# Substitutions in an antibody Fv directed at a Bosea winged helix-turn-helix protein

An arginine on a strand of the target, met by loops from both antibody chains, was the most distinctive residue of the site. The target was a winged helix-turn-helix domain-containing protein from an unclassified Bosea. All structures and outcomes below came from computational prediction, and none from an assay.

Target sequence: MALTVENASFDPISRMMSVNGDHVPLSRAEGIVIERFMRSLGRVVTKEQLAESIYSFNEEYTENAVEVHVHRVRRKLESSGARPSIRTVRGLGYIMVAESTS

Starting Fv: VH: QVQLQQSGPELVRPGASVKISCKASGYTFNYYNMNWVKQRPGQGLEWIGWIFPLIDKTKYNEKFKGKATLTVDKSSSTAFMQLSSLTSEDSAVYFCATESDRGMNYWGQGTTVTVSS VL: DIVMTQAAFSNPVTLGTSASISCRSSKSLLASDGTTLLYWYLQRPGQSPQLLIYRVSNRFSGVPDRFSGSGSGTDFALRISRVEAEDVGVYYCGQSLNDTNTFGTGTKLELK

Modelled complex:
Amino acid sequence: MALTVENASFDPISRMMSVNGDHVPLSRAEGIVIERFMRSLGRVVTKEQLAESIYSFNEEYTENAVEVHVHRVRRKLESSGARPSIRTVRGLGYIMVAESTS
Amino acid sequence: QVQLQQSGPELVRPGASVKISCKASGYTFNYYNMNWVKQRPGQGLEWIGWIFPLIDKTKYNEKFKGKATLTVDKSSSTAFMQLSSLTSEDSAVYFCATESDRGMNYWGQGTTVTVSS
Amino acid sequence: DIVMTQAAFSNPVTLGTSASISCRSSKSLLASDGTTLLYWYLQRPGQSPQLLIYRVSNRFSGVPDRFSGSGSGTDFALRISRVEAEDVGVYYCGQSLNDTNTFGTGTKLELK
């Protein structure tokens, strides 16, 4: 079943995202990030929670890598005209909101 | 359209406290930091702190810890700043400003606080 | 903490010519996600500040294309081509690294 926030949708089975019906290509990590935020709409998601979603127990990662994944997703939401946006919650993590950044 | 409407001018005596307000409209108040900024006459901008309304998380410029207290009323989409133990150094215009990932993109009109000795 | 330095006055400019305003930070403004968190604000006489440029070089909505930002690391500049009378005011750079905000000291744009 697809996750939908305003004009953006993500299918957890096919791992495909669309905005206004148009496909938006995602990497594996980006799909995980989008899914986590759509399931957590309006709630803060910490960098650690994102890392747990993206990386397996045995994978090495840097905090920087998580931030880069979030940055890439943010850019794709903006460039595709998506109404939902991901905001930085300074000192804590991130939050997806159902409105675009102005 | 985003608007930040601040409370009117305050004339107060040294040693008193004052609480000024910033009412937000045109966006979802809870999801954006509200910053407060001081500007003394003829001087530059000085950041006081921000509050993130959703969870009441605050961050202060060290210079203003103990001087300024930031709060919100989420039901009325209003941010407040209280200044305590006022001195002439607190005479200034105080701005509220919303913050997005693009910086302080919307500002209130300013509230003039005058501390007369 | 991060100190943002600006000259108090720009070189005076004639209407229709270009102006450049410099800003220097005491440390790099490059965040761990690869973005540089440097902003420009204009305060016209008697008005509230307004955002002009975010993340070094991006114009905020409604800002004319005669405004452009550049720089990296610790050295940044705002350029105004074809200066107009409405551009008179004080220009502040600002940073948002490490959960705090800091404004530069402000540079007054002068005509003449």
């Amino acid at each position: 079943m697809a996750l939908t926030v305003e004009n953006a949708s993500f299918d957890p089975i096919s791992r495909m995202m669309s905005v206004n019906g148009d496909h938006v290509p995602l990497s594996r990590a980006e799909g995980i990030v989008i899914e986590r935020f759509m399931r957590s709409l309006g709630r803060v998601v910490t960098k650690e929670q994102l890392a747990e979603s993206i990386y397996s127990f045995n994978e090495e990662y840097t905090e920087n890598a998580v931030e880069v994944h979030v940055h890439r997703v943010r850019r794709k939401l903006e460039s595709s005209g998506a109404r939902p946006s991901i905001r930085t919650v300074r000192g804590l993590g991130y939050i997806m909101v159902a409105e675009s950044t102005s | 359209q985003v608007q930040l409407q601040q409370s009117g001018p305050e004339l107060v005596r040294p040693g008193a406290s004052v609480k000024i307000s910033c009412k937000a409209s045109g966006y979802t108040f809870n999801y954006y930091n509200m910053n407060w900024v001081k500007q003394r006459p003829g001087q530059g901008l000085e950041w006081i702190g921000w509050i993130f309304p959703l969870i009441d998380k605050t961050k202060y410029n060290e210079k203003f810890k103990g001087k300024a207290t930031l709060t919100v009323d989420k039901s009325s989409s209003t941010a407040f700043m209280q200044l305590s133990s006022l001195t002439s150094e607190d005479s200034a215009v105080y701005f509220c400003a919303t913050e997005s990932d693009r910086g302080m993109n919307y500002w209130g009109q300013g509230t003039t606080v005058t501390v007369s000795s | 903490d991060i100190v943002m330095t600006q000259a108090a006055f720009s070189n005076p400019v004639t209407l229709g010519t270009s102006a450049s305003i410099s800003c220097r930070s005491s440390k790099s403004l490059l965040a761990s996600d690869g973005t540089t968190l440097l902003y420009w604000y204009l305060q016209r006489p008697g008005q509230s500040p307004q955002l002009l440029i975010y993340r070094v070089s991006n114009r905020f909505s409604g800002v004319p294309d005669r405004f452009s930002g550049s720089g990296s690391g610790t050295d940044f500049a705002l350029r105004i081509s074809r200066v107009e009378a409405e551009d008179v005011g004080v220009y502040y750079c600002g940073q948002s690294l490490n959960d705090t905000n800091t404004f530069g000291t402000g540079t007054k744009l002068e005509l003449k």

Numbering is sequential along each chain, and binder residues are marked VH or VL. At the start, that arginine, target R90, lay against VH W50, formed a salt bridge with VH E99 and hydrogen-bonded to CDR-L3.

(1) Carrying VH Y32R, K57R, T58I and S100D, the binder was predicted to bind better than the starting Fv, and it became the current lead. In CDR-H2, VH K57 had only rested against target G91, whereas arginine added hydrogen bonds to the backbone of target R90 and G91. In CDR-H1, VH R32 gave up the tyrosine's hydrogen bond to target E99 and put a positive charge near target R87. VH I58 made no lasting contact, VH D100 only grazed target T101, and backbone hydrogen bonds to target R87 and E99 were lost elsewhere. The new bonds may have outweighed these costs, but no single substitution could be credited.

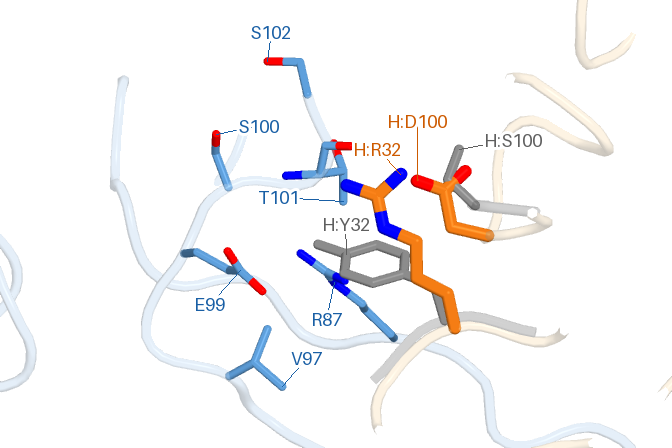
VH Y32R and S100D are shown with target R87, V97 and E99 to S102, with old side chains in gray, new ones in orange and target residues in blue. Dashes in these pictures mark polar contacts in a single prediction; the discussion ignores those that don't recur across predictions.

(2) In the model, VH L54M appeared to leave the binder worse at binding the target than the current lead. This CDR-H2 leucine had skimmed target G42, V44 and I95, while methionine settled against G42 and I95. The closer contact did not explain the decline, and leucine was kept.

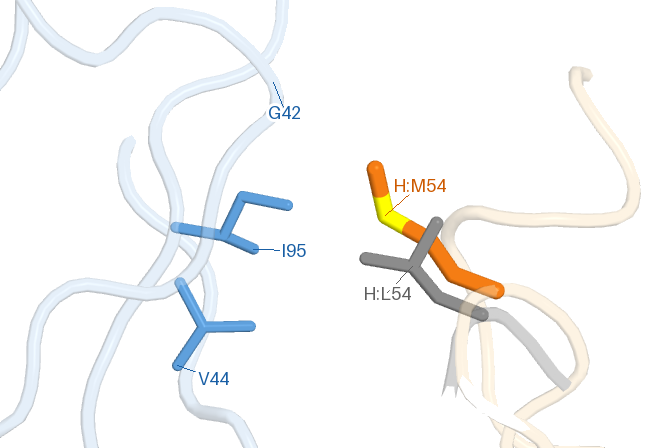
VH L54M is shown with target G42, V44 and I95.

(3) The modeled complex suggested that VH R57Q greatly loosened binding relative to the current lead. Glutamine kept the hydrogen bond to the backbone of target R90 but neither bonded to nor lay against target G91. Arginine was retained; its longer side chain and broad hydrogen-bond-donating tip probably spanned this stretch of backbone better.

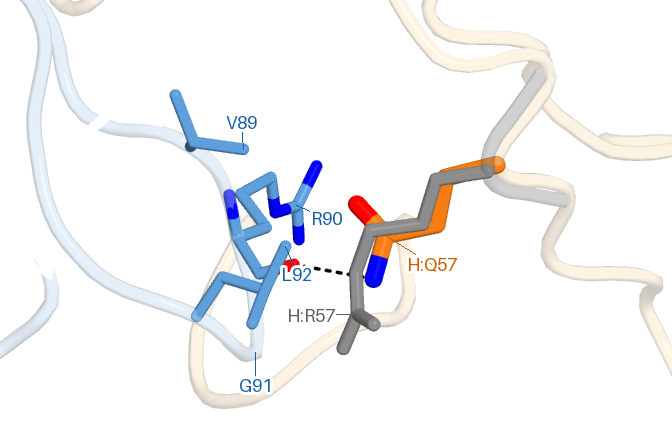
VH R57Q is shown with target V89, R90, G91 and L92.

(4) VL D33W appeared beneficial to predicted binding and was carried forward. In CDR-L1, the aspartate had sat against E67 and H71 on a target helix. Tryptophan preserved those contacts and added a hydrogen bond to target H71, although VL D99 lost its bond to the backbone of target G91. A broad, neutral ring plausibly suited this surface better than a negative charge beside a glutamate.

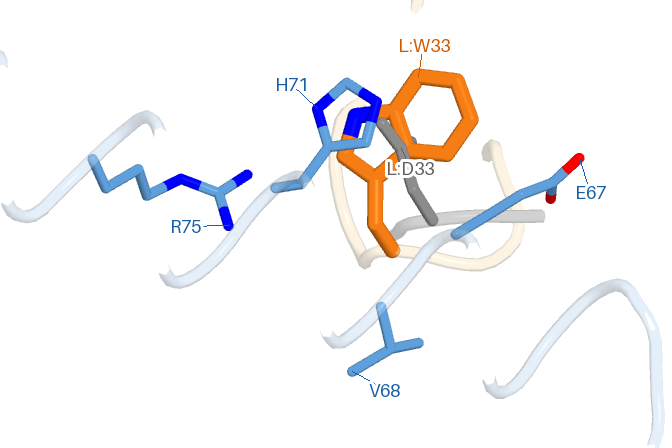
VL D33W is shown with target E67, V68, H71 and R75.

(5) When VH R102H was assessed, the binder was predicted to perform like the current lead, which was kept. The CDR-H3 arginine had only brushed target T101 and S102, and histidine made no persistent contact, so there was probably little to lose.

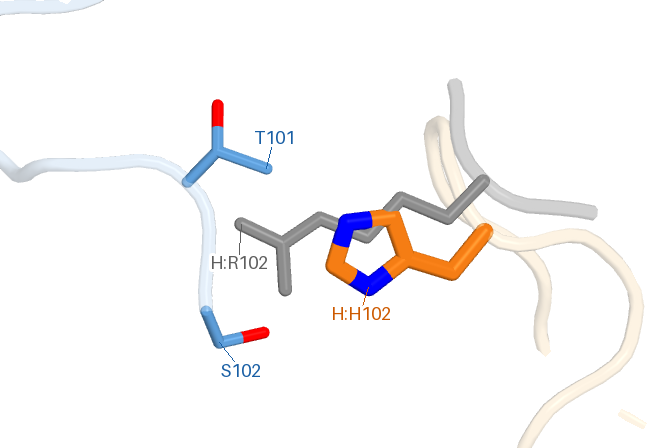
VH R102H is shown with target T101 and S102.

(6) Carrying VL S32M, the binder was expected to bind far worse than the current lead. The CDR-L1 serine had touched target N64 and hydrogen-bonded to target E67; methionine kept only the N64 contact. A small hydroxyl-bearing side chain seemed to suit this part of the helix, and serine stayed.

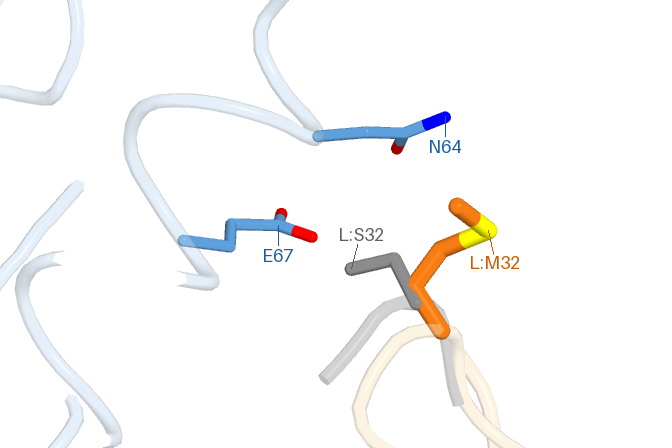
VL S32M is shown with target N64 and E67.

(7) In the model, VH T28S and R57Y together with VL W33D and D99N appeared to leave the binder much worse at binding, and the design was dropped. In the current lead, VH T28 bonded to target E99, VH R57 engaged target R90 to L92, VL W33 covered target E67 and H71, and VL D99 lay against target R90. The variant could not be placed reliably on the target, so its contacts were unknown. Losing VH R57 and VL W33 probably contributed, given designs 3 and 4.

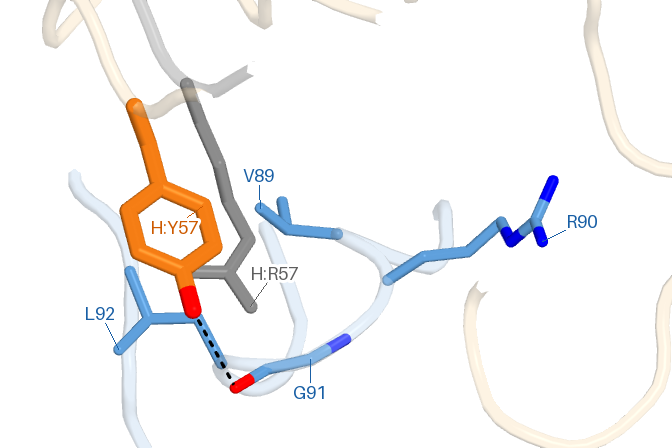
VH R57Y is shown with target V89, R90, G91 and L92.

(8) The modeled complex suggested that VH N105L tightened binding relative to the current lead, and the substitution was adopted. Neither asparagine nor leucine at this CDR-H3 position was in sustained contact with the target, so contacts did not explain the gain. An indirect effect on loop shape was one possibility.

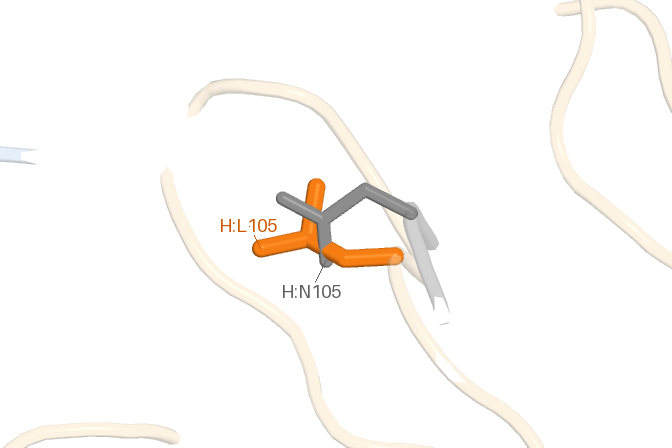
VH N105L is shown, with no target residue near enough to be drawn.

(9) VH R57Y and R102G combined with VL S32R and T100S appeared strongly detrimental to predicted binding and were not kept. VH Y57 lay against target L92 without the arginine's backbone hydrogen bonds, and VL R32 bonded to target N64 in place of E67. VH G102 only grazed target R90, while VL S100 preserved a main-chain bond to it. Elsewhere, VH D100 gained a salt bridge with target R87, and VH I55 lost contact with target V44. The bonds lost at VH 57 and VL 32 were plausible causes, though this design could not separate them.

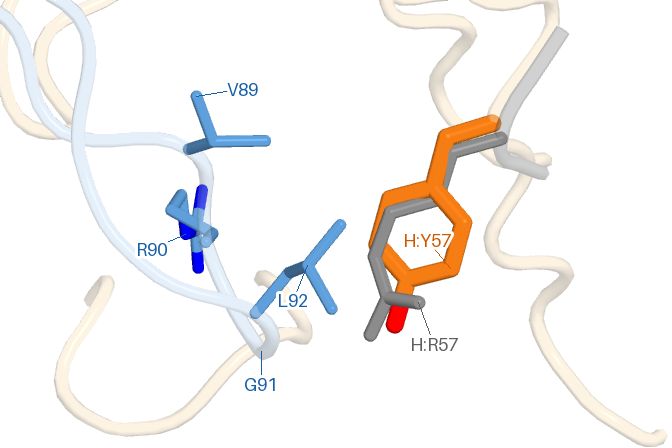
VH R57Y is shown beside target V89 to L92.

(10) When VH F52Y was assessed, computed binding was about that of the current lead. Both rings at this CDR-H2 position rested on target V89, and the added hydroxyl apparently found no partner on the target. Phenylalanine remained.

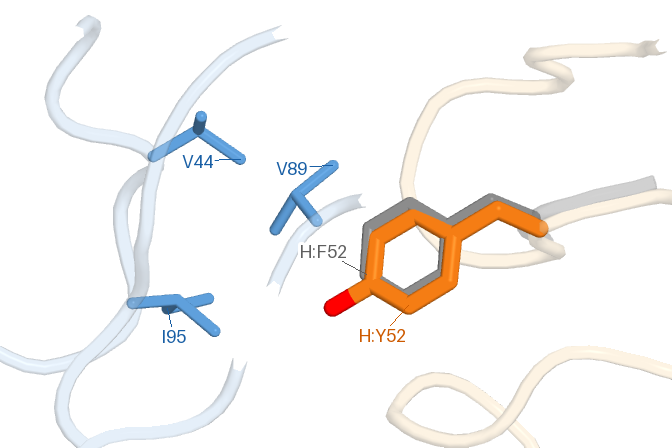
VH F52Y is shown with target V44, V89 and I95.

(11) Carrying VH R32D, L54W and R102N with VL L97M, the binder was predicted to bind far worse than the current lead. VH D32 replaced a like-charge pairing with a salt bridge to target R87, and VH W54 hydrogen-bonded to the backbone of target G42. VH N102 made no stable contact, VL M97 brushed target R90 as leucine had, and VH T28 lost its bond to target E99. These mixed changes did not account for so large a decline, and the design was set aside despite its attractive charge pair.

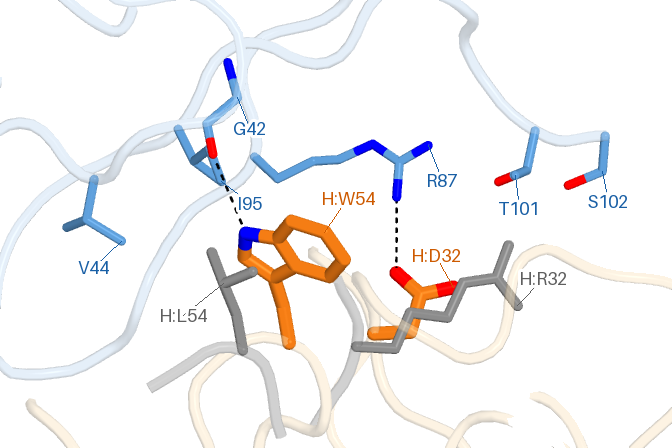
VH R32D and L54W are shown with target G42, V44, R87, I95, T101 and S102.

(12) In the model, VH D101N appeared to leave the binder much poorer at binding than the current lead. The CDR-H3 aspartate had formed a salt bridge with target R74 and a hydrogen bond with target T88; with asparagine, no trustworthy arrangement of the complex emerged. Because the two side chains are similar in size, the negative charge was probably what mattered. Aspartate was kept.

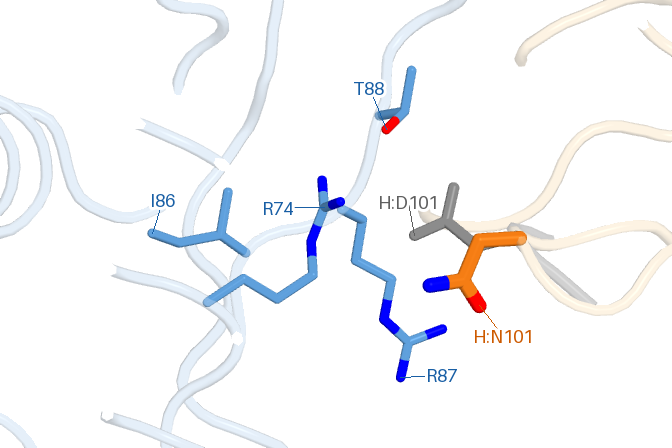
VH D101N is shown with target R74, I86, R87 and T88.

(13) Modeling suggested that VL D99Y sharply loosened binding relative to the current lead, and it was rejected. The CDR-L3 aspartate had lain against target R90, but the variant's placement was too uncertain for contacts to be assigned. Added bulk or loss of negative charge near the arginine could have been responsible.

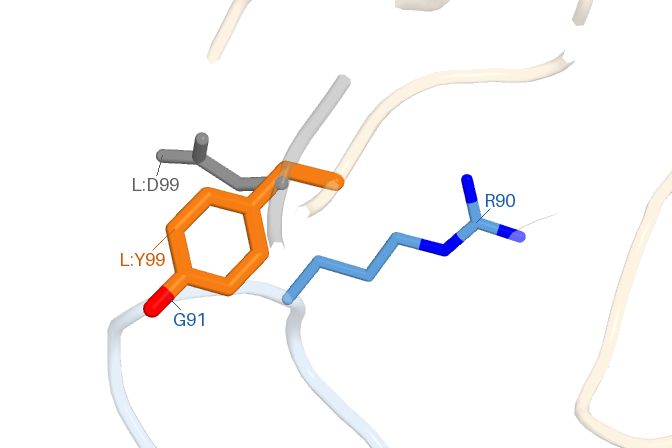
VL D99Y is shown with target R90 and G91.

(14) VL S32R, on its own, appeared highly detrimental to predicted binding. Arginine still touched target N64 and formed a salt bridge with target E63, but the hydrogen bond to target E67 was gone. Designs 6 and 9 had also lost that bond and fared far worse, suggesting that long side chains could not reproduce the close fit of serine, which was retained.

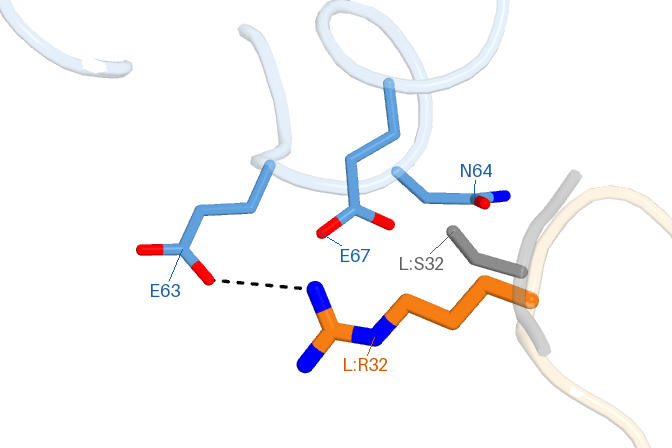
VL S32R is shown with target E63, N64 and E67.

(15) When VL N101W was assessed, the binder was predicted to underperform the current lead, so asparagine stayed. This CDR-L3 residue had hydrogen-bonded to target R90, which tryptophan scarcely reached. The backbone bonds from VL N98 and T100 to that arginine also disappeared. The bulky ring probably disturbed the loop, and new contacts, including a bond from VL S96 to target R90, did not compensate.

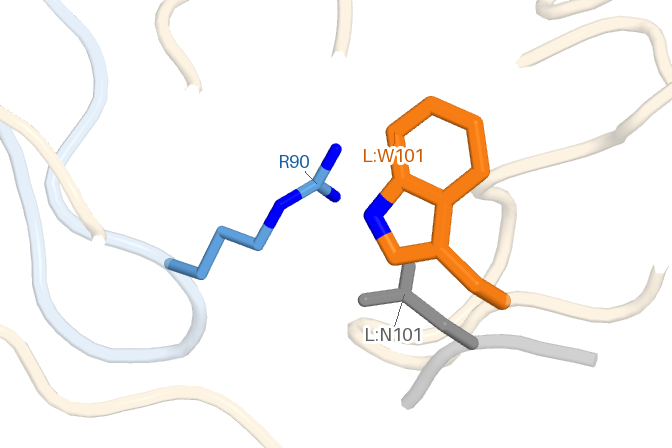
VL N101W is shown with target R90.

The best overall was design 8, which carried VH Y32R, K57R, T58I, S100D and N105L with VL D33W. Its interface was modeled with confidence, and it was predicted to bind far better than the starting Fv.

Final Fv: VH: QVQLQQSGPELVRPGASVKISCKASGYTFNYRNMNWVKQRPGQGLEWIGWIFPLIDRIKYNEKFKGKATLTVDKSSSTAFMQLSSLTSEDSAVYFCATEDDRGMLYWGQGTTVTVSS VL: DIVMTQAAFSNPVTLGTSASISCRSSKSLLASWGTTLLYWYLQRPGQSPQLLIYRVSNRFSGVPDRFSGSGSGTDFALRISRVEAEDVGVYYCGQSLNDTNTFGTGTKLELK

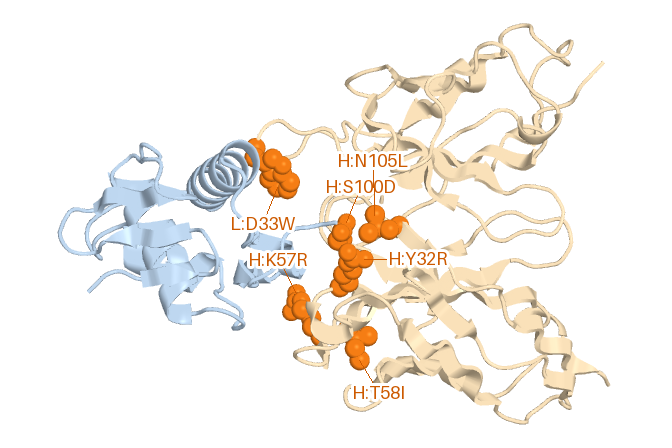
The final complex is shown with the target in pale blue, the binder in pale orange and side chains that differ from the start as orange spheres.

The predictions favored a binder that enclosed target R90 with an aromatic ring at VH 50, acidic residues at VH 99 and VL 99, and hydrogen bonds from the CDR-L3 backbone and VL N101. They favored arginine at VH 57 for the backbone of target R90 and G91, and aspartate at VH 101 for target R74 and T88. Along the helix bearing target E67 and H71, they preferred a small serine at VL 32 beside a large tryptophan at VL 33. Leucine was favored at VH 105 without direct contact, while VH 52 tolerated tyrosine and VH 102 histidine. The predictions argued against long side chains at VL 32, bulky rings at VL 99 or VL 101, methionine at VH 54, and neutral replacements for VH R57 or D101. A new salt bridge was not in itself enough to improve predicted binding.